The target is electron transfer flavoprotein subunit beta, and the binder is a nanobody; residues are numbered sequentially along each chain.

Target sequence: MSEKFIVMTYRKNRGNLVPGEMRQASNPISAERIAGAMAPRFAGVAAYAVQVDEETGDMTEPRLLARHGEIADLLAA
Starting nanobody: QVQLVESGGGLAKPGGSLRLSCVATGTDISDSLLGWYRQAPGKDRELVAEIISDDDIYYADSVKGRFTISRDDAKNAVYLQMSDLKSEDTAVYYCNIIDILKPSGLSDPPGYWGQGTRVTVSS

The two are predicted to dock like this:
Amino acid sequence: MSEKFIVMTYRKNRGNLVPGEMRQASNPISAERIAGAMAPRFAGVAAYAVQVDEETGDMTEPRLLARHGEIADLLAA
Amino acid sequence: QVQLVESGGGLAKPGGSLRLSCVATGTDISDSLLGWYRQAPGKDRELVAEIISDDDIYYADSVKGRFTISRDDAKNAVYLQMSDLKSEDTAVYYCNIIDILKPSGLSDPPGYWGQGTRVTVSS
């Protein structure tokens, strides 16, 4: 498990908020800055710190670093 | 294939100046987060400066007021002007490019990185 920093976009699909695309950043500062730069292009953008199993790619324990606009729970089942 | 080539490193005296350059090929930097990182011997790589746009620039506290990051999208390049150099600035400097408009997977380290250019500040 290792900590990674990601930016997730969100878009509306017929009134429902759905996750879009992911970007990775090298550190939490860069993740927050990427989220801010992307914010005008999407319904929502959020930066997170997550734990990643480097062999499987599984993500757990998301921690919100920045939020812009409308976002959803990253790990909502 | 993406290649980043850093240049401009070398030996400087305290109080001196160097200008680092990083030229990218195989990718367009215009929609990217561009950064300079450094790694001193025995230490972790650290963020020095990064730029999204002329109005969106970050500097580490240790270099604020002494270093200036800039970009030239027409030349596909990012620069670091280093002034008032100190011995603690001795490190290998790396440029980093993260495309913020294209989806990515997870990688370690993320984005594109050069091979580095060595800066040595000594009396």

Everything said here about structure and binding came from computer models, and no effect has been checked at the bench.

The first variant carried two changes, Tyr58Lys in CDR2 and Pro103Asn in CDR3. In the starting design, Tyr58 lay against the target's Ile29 and Arg33, on a helix, while Pro103 rested on Glu21 and Arg23 of a neighboring strand. The pair underperformed the starting design in silico, so that design remained the working design. The model could not place the variant on the target with confidence, so there were no new contacts to read. A likely contributor is charge: Lys58 would put a second positive group beside the target's Arg33. The share of each change is unknown.

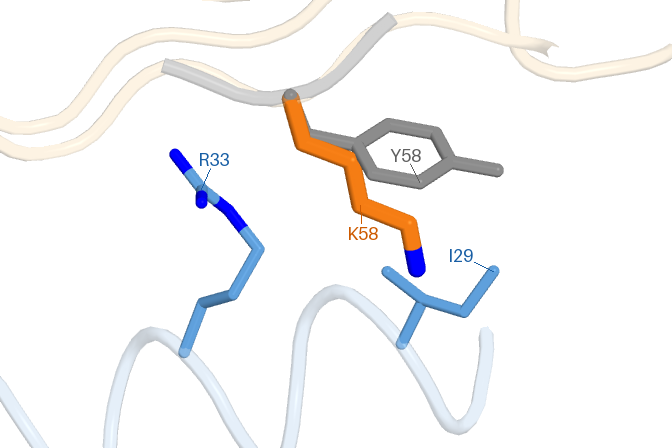
Tyr58Lys, laid onto the earlier design's pose, with the old side chain in gray, the new one in orange, and the target's Ile29 and Arg33 in blue. Each close-up shows one of several predicted models, with close polar atoms joined by dashes; some don't hold up in repeat predictions, and the text doesn't count them.

Next came Leu33Val in CDR1 together with Ser104Val in CDR3. Leu33 touched the target's Ser30 and Ile34. Ser104 paired backbone to backbone with Met22, and its side chain hydrogen-bonded to the backbone of Gln24. This variant ranked higher than the starting design and became the working design. Val33 kept its contact with Ile34 but lost the one with Ser30. Val104 kept the backbone pairing with Met22 and exchanged the side-chain hydrogen bond for nonpolar contact with Arg23 and Gln24. Nearby, the backbone of Gly105 gained a hydrogen bond to Gln24, while those from Leu101 to Arg23 and from Ser107 to Gln24 were lost. The added nonpolar surface at 104 may have helped, but the two changes were not separated.

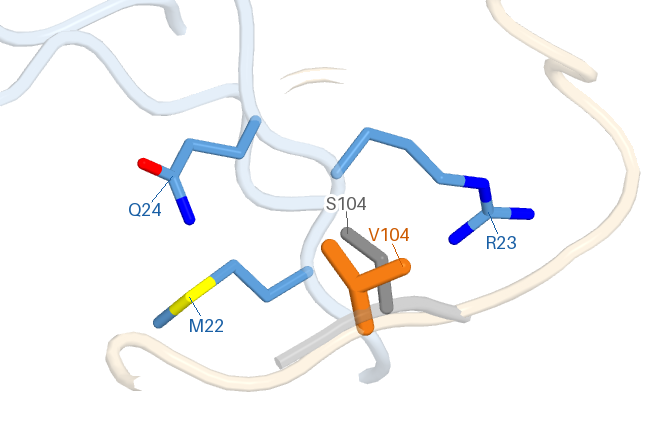
Ser104Val beside the target's Met22, Arg23 and Gln24.

A single change followed at the CDR3 tip, Leu106Val. In the working design, Leu106 sat among Met22, Val52 and Met59 on the target's strands, and its backbone hydrogen-bonded to Lys4. The model rated this variant less likely to bind, and the working design stood. It offered no trustworthy placement, so the new contacts are unknown. Valine is as greasy as leucine but smaller, and probably filled the space between the two methionines less well.

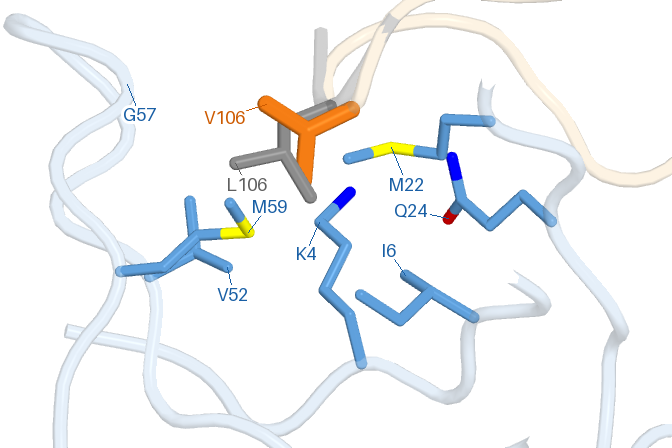
Leu106Val among the target's Lys4, Met22, Val52 and Met59.

Another variant joined Ile52Val in CDR2 to Leu101Ile in CDR3. Ile52 was in contact with Arg33 and Ala37 along the target's helix; Leu101 had only marginal contact with Arg23 and Arg41. Together the changes were predicted to be strongly damaging, and neither was kept. The complex was not confidently modelled. Val52 would offer less nonpolar surface to the helix, which may have mattered, but this pair alone cannot say which change did the harm.

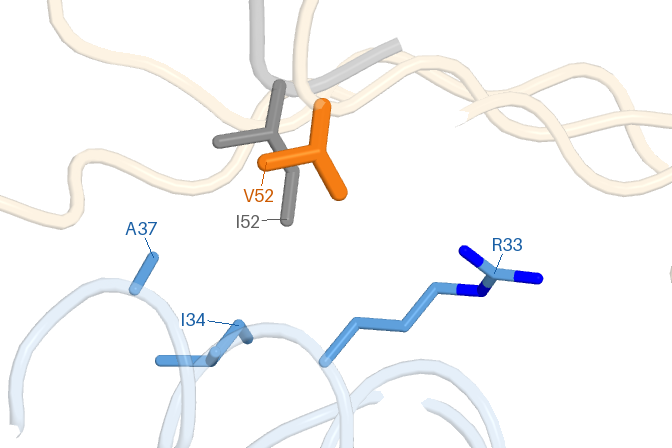
Ile52Val facing the target's Arg33, Ile34 and Ala37.

Leu101Gly and Leu106Phe were then made together, both in CDR3. Leu101 still had its marginal contact with Arg23 and Arg41, and Leu106 its nonpolar site at Met22, Val52 and Met59. Predicted binding was weaker than for the working design, which was retained. Again the model did not settle on a reliable arrangement. The larger, rigid aromatic ring of Phe106 may not have suited a site occupied by leucine, though the loss of the Leu101 side chain could equally have contributed.

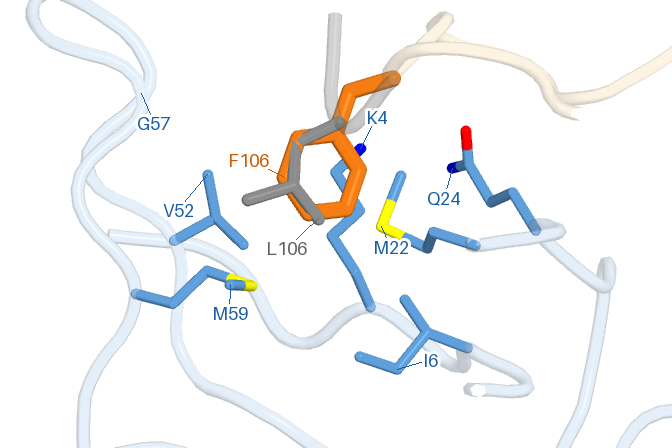
Leu106Phe at the site lined by the target's Met22, Val52 and Met59.

In the following variant, Tyr58Phe in CDR2 accompanied Val104Leu in CDR3. Tyr58 touched Ile29 and Arg33; Val104 combined its backbone pairing to Met22 with side-chain contact to Arg23 and Gln24. By the model, the variant was far less likely to bind, and the working design was unchanged. No dependable pose emerged. Phe58 would have kept the ring and lost only the hydroxyl, while Leu104 would have been bulkier than valine beside the target strand. Either could be involved, and the contacts do not decide between them.

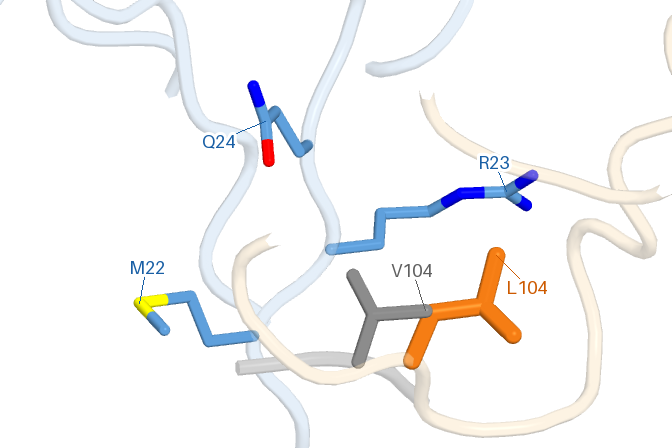
Val104Leu next to the target's Met22, Arg23 and Gln24.

Two more loop positions were altered at once: Ile51Thr in CDR2 and Gly105Val in CDR3. Ile51 only grazed the target's Arg33, whereas Gly105 contributed a backbone hydrogen bond to Gln24. This variant ranked much lower than the working design and was set aside. The predicted complex was too uncertain to show what became of that hydrogen bond. Nothing in the known contacts explains the size of the drop, and the two changes cannot be told apart here.

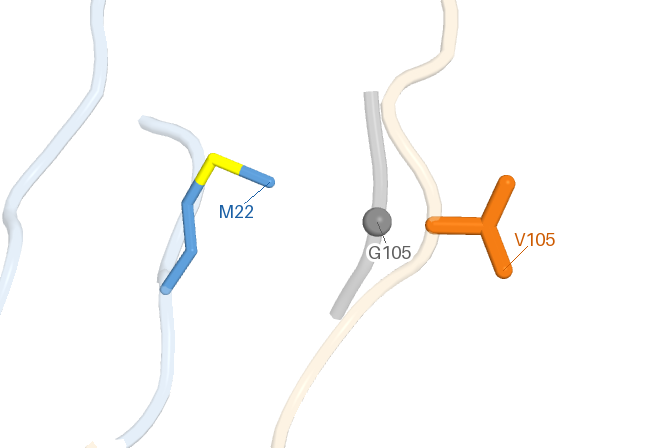
Gly105Val, with the target's Met22 close by.

Asp31Asn in CDR1 was paired with Leu106Phe in CDR3. Asp31 made slight contact with the target's Arg41, and Leu106 occupied its usual place against Met22, Val52 and Met59. The combination underperformed the working design in silico by a wide margin, so neither change was adopted. The model gave no reliable view of the new interface. Phe106 may have been too bulky for its site, but Asn31 also removed a negative charge near Arg41, leaving the cause open within this pair.

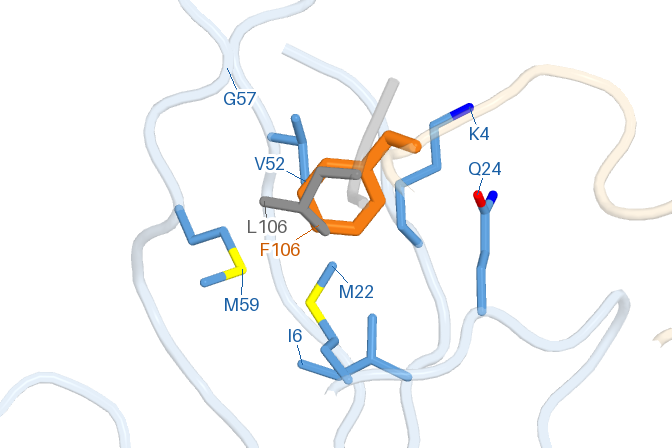
Leu106Phe with the target's Lys4, Met22, Val52 and Met59.

Farther along CDR3, the changes were Asp108Thr and Pro110Arg. Asp108 made a backbone hydrogen bond to Gln24, and Pro110 lay over Gln24, Ala25 and Ser26, where the target strand runs into a loop. Predicted binding was far weaker, and the working design was kept. The placement of this variant was not trustworthy. The long, charged side chain of Arg110 would probably have been a poor substitute for a compact nonpolar proline, although the effect of Thr108 was not isolated.

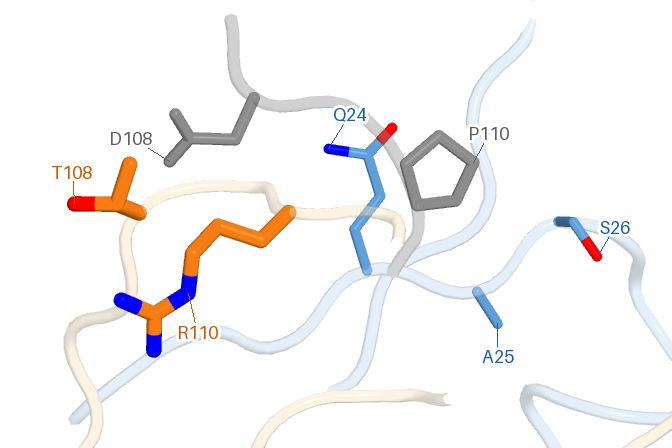
Asp108Thr and Pro110Arg, laid onto the earlier design's pose, near the target's Gln24, Ala25 and Ser26.

Asp56Thr in CDR2 and Asp99Tyr in CDR3 came as a pair. Asp56 formed a salt bridge with Arg33 and also hydrogen-bonded to it through its backbone; Asp99 had little more than a passing contact with Arg23. The two changes were predicted to be severely damaging, and the working design did not move. No confident contacts were available afterward. Thr56 has no charge to pair with Arg33, which probably cost binding, but the much larger Tyr99 may have added to the problem.

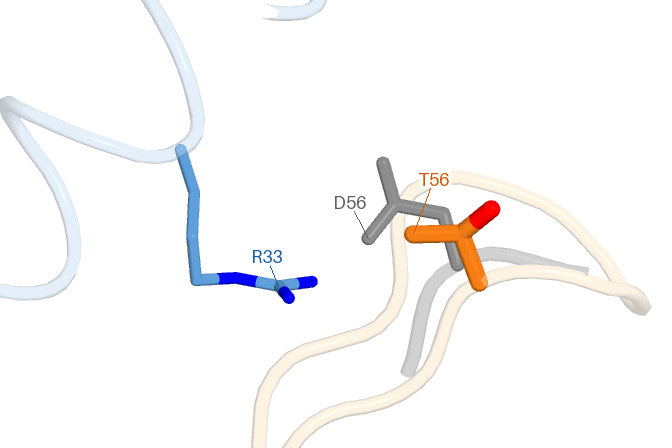
Asp56Thr, laid onto the earlier design's pose, opposite the target's Arg33.

Gly105Thr was tested by itself. Gly105 had no side chain to offer, and its recorded link to the target was the backbone hydrogen bond to Gln24. The variant strongly outperformed the working design in silico and took its place. Thr105 preserved that hydrogen bond. Elsewhere, Ile98 in CDR3 gained contact with the target's Ala25, while Tyr37 in the framework lost its contact with Ser26. These small exchanges do not account for so large a predicted gain, and Thr105 itself made no new recorded contact.

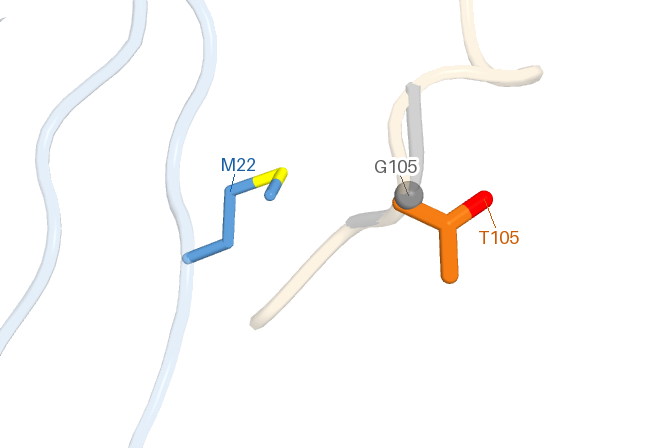
Gly105Thr, with the target's Met22 drawn nearby.

With Thr105 in place, Leu101Ile was examined alone. Leu101 now had just a faint contact with the target's Arg23. The change was predicted to be highly damaging, and the working design kept its leucine. The model could not fix a reliable position for the complex. Leucine and isoleucine have the same size and similar polarity, and the residue touched little of the target, so the contacts leave this result unexplained.

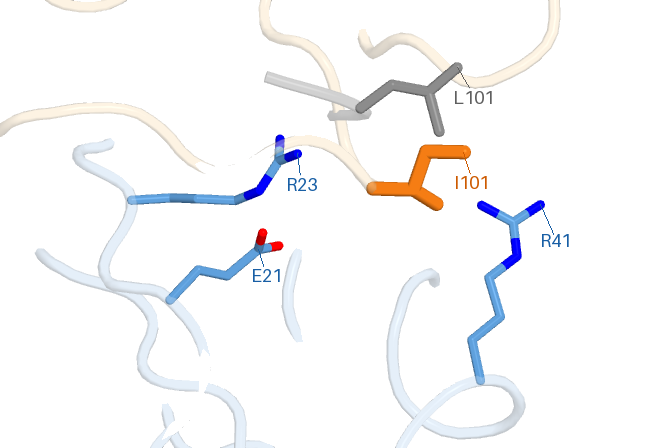
Leu101Ile with the target's Glu21, Arg23 and Arg41.

Asp31Asn was also tried singly. In the current working design, Asp31 in CDR1 had no steady contact with the target. The change was predicted to be tolerated, ranking about level with the working design, which was left as it was. Asn31 likewise made no steady contact. The likely reason is simple: removing a charge from a residue that does not engage the target had little to disturb.

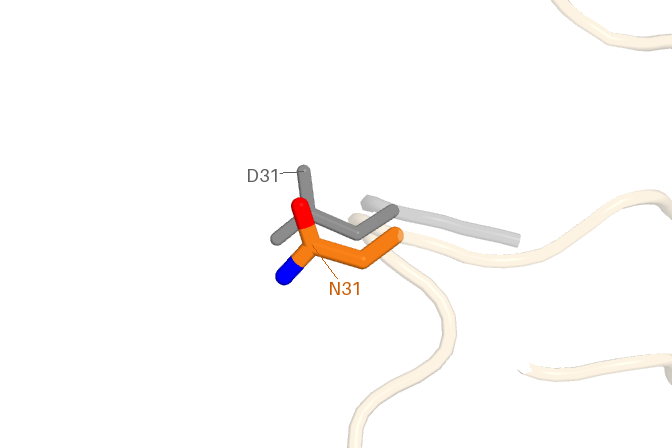
Asp31Asn in CDR1, where no target residue is close enough to be drawn.

Ile100Leu and Leu106Ile, both in CDR3, were combined. Ile100 supplied a backbone hydrogen bond to the target's Arg23. Leu106 filled its site against Met22, Val52 and Met59, with a backbone hydrogen bond to Lys4. The model rated the pair far more likely to bind, and it became the working design. Leu100 kept its hydrogen bond and added side-chain contact with Ile34. Ile106 retained its earlier contacts, reached Lys4 with its side chain, and gained a backbone hydrogen bond to Gln24. Val104 also touched Met22. The broader nonpolar contact probably helped, but credit cannot be divided between the changes.

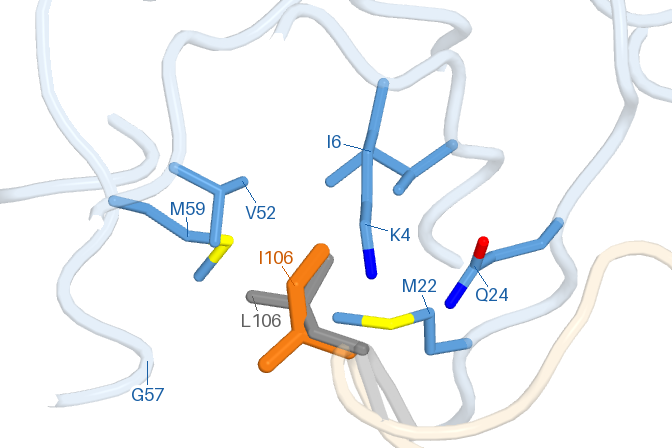
Leu106Ile among the target's Lys4, Met22, Val52 and Met59.

The next pair was Val33Ile in CDR1 and Pro110Ala in CDR3. Val33 rested on the target's Ile34, and Pro110 covered Gln24, Ala25 and Ser26. This variant was predicted to bind far more weakly, so the working design held. Its new contacts could not be read with confidence. Ala110 would present less surface than proline, and Ile33 would be larger than valine; either might have upset the fit, and no single change settles the matter.

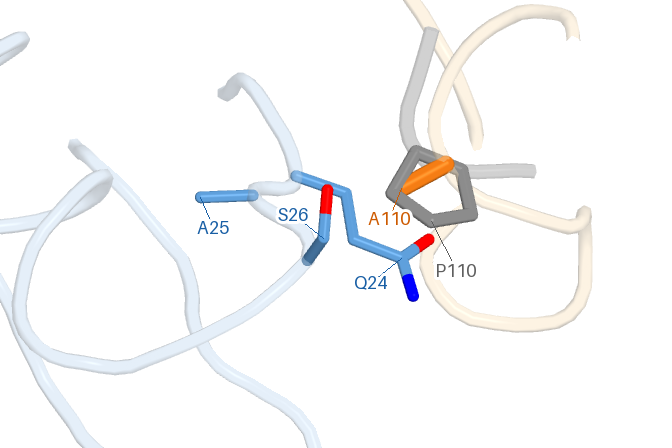
Pro110Ala by the target's Gln24, Ala25 and Ser26.

Leu100Gly was a lone change in CDR3. Leu100 joined a backbone hydrogen bond to Arg23 with side-chain contact against Ile34 on the target's helix. Without that side chain, the variant ranked far lower, and the working design was retained. The model no longer gave a dependable complex. Glycine cannot supply nonpolar contact with Ile34, which is the likely loss, though its flexibility may also have loosened the loop.

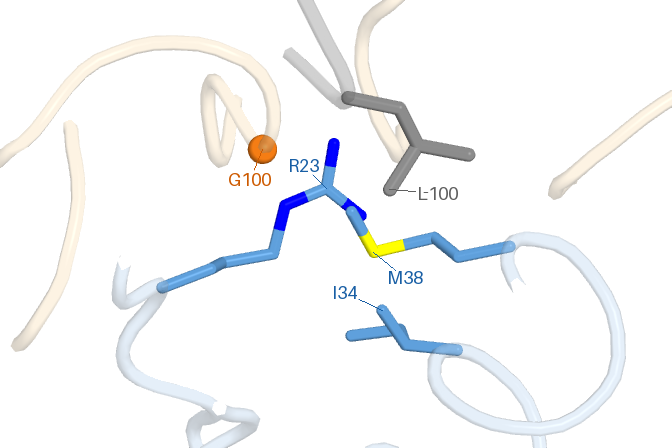
Leu100Gly near the target's Arg23, Ile34 and Met38.

Val104Gly and Ile106Leu were introduced together. Val104 paired its backbone with Met22 and covered Met22, Arg23 and Gln24 with its side chain. Ile106 touched Lys4, Met22, Val52 and Met59, with backbone hydrogen bonds to Lys4 and Gln24. The variant was predicted to be far inferior, and both changes were dropped. Here the contacts could be read: Gly104 kept only the backbone pairing, while Leu106 kept its side-chain contacts but lost both hydrogen bonds. Lys102 gained a backbone hydrogen bond to Arg23, and Ile98 lost Ala25. Lost nonpolar cover at 104 probably hurt, but the share due to Leu106 is unclear.

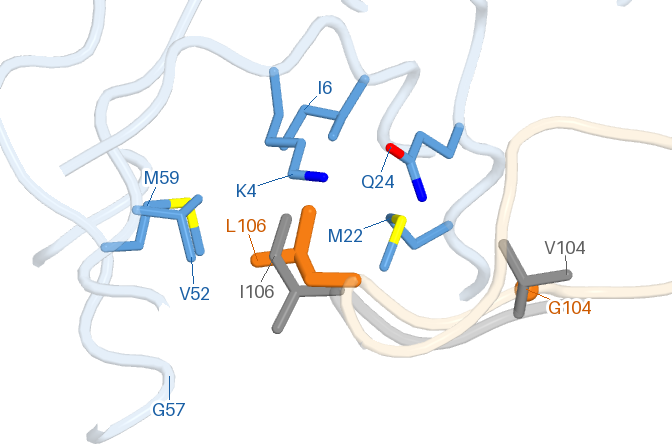
Val104Gly and Ile106Leu with the target's Lys4, Met22, Gln24, Val52 and Met59.

The best design overall was therefore the one carrying Leu33Val, Ile100Leu, Ser104Val, Gly105Thr and Leu106Ile, and it was predicted to outperform the starting nanobody by a large margin.

Final nanobody: QVQLVESGGGLAKPGGSLRLSCVATGTDISDSVLGWYRQAPGKDRELVAEIISDDDIYYADSVKGRFTISRDDAKNAVYLQMSDLKSEDTAVYYCNIIDLLKPVTISDPPGYWGQGTRVTVSS

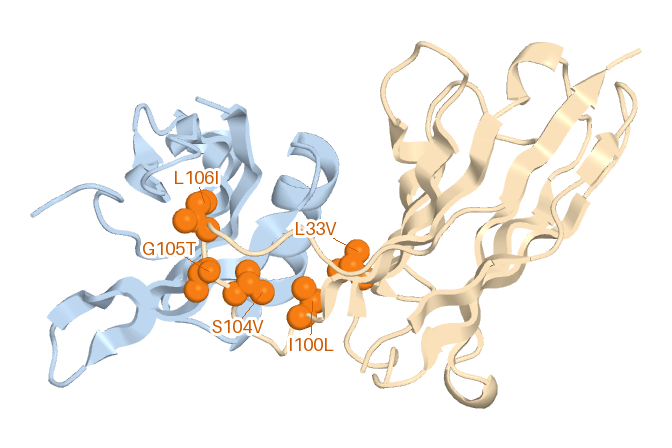
The whole final complex, with the target in pale blue, the binder in pale orange, and the side chains that differ from the start as orange spheres.

The predictions favor a binder whose CDR3 runs along the target's strand from Glu21 to Ala25 while CDR2 holds the helix around Arg33. Position 106 wants a midsized aliphatic side chain for the site formed by Met22, Val52 and Met59: valine alone was worse, and phenylalanine failed in both of its pairings, once beside a change that was harmless alone in a later design. Isoleucine did well alongside Leu100, though its edge over leucine was never isolated. Position 100 needs a nonpolar side chain against Ile34, and glycine should be avoided there.

At 104, valine appeared in the favored designs, whereas leucine and glycine appeared only in poor pairs. Thr105 has the clearest support, having been tested alone, even though its contacts do not explain the gain; valine there fared badly, but with a second change. Leu101 is best left alone despite its slight contact. Pro110 is also worth keeping, since both replacements came in variants that fell far behind.

For Arg33, acidic residues look most suitable: Asp56 and the untested Glu50 both form salt bridges with it. Tyr58 adds contact there, and positive charge nearby is best avoided. Val33 is a reasonable choice against Ile34, with its own effect still unseparated. Position 31 seems free to vary between aspartate and asparagine.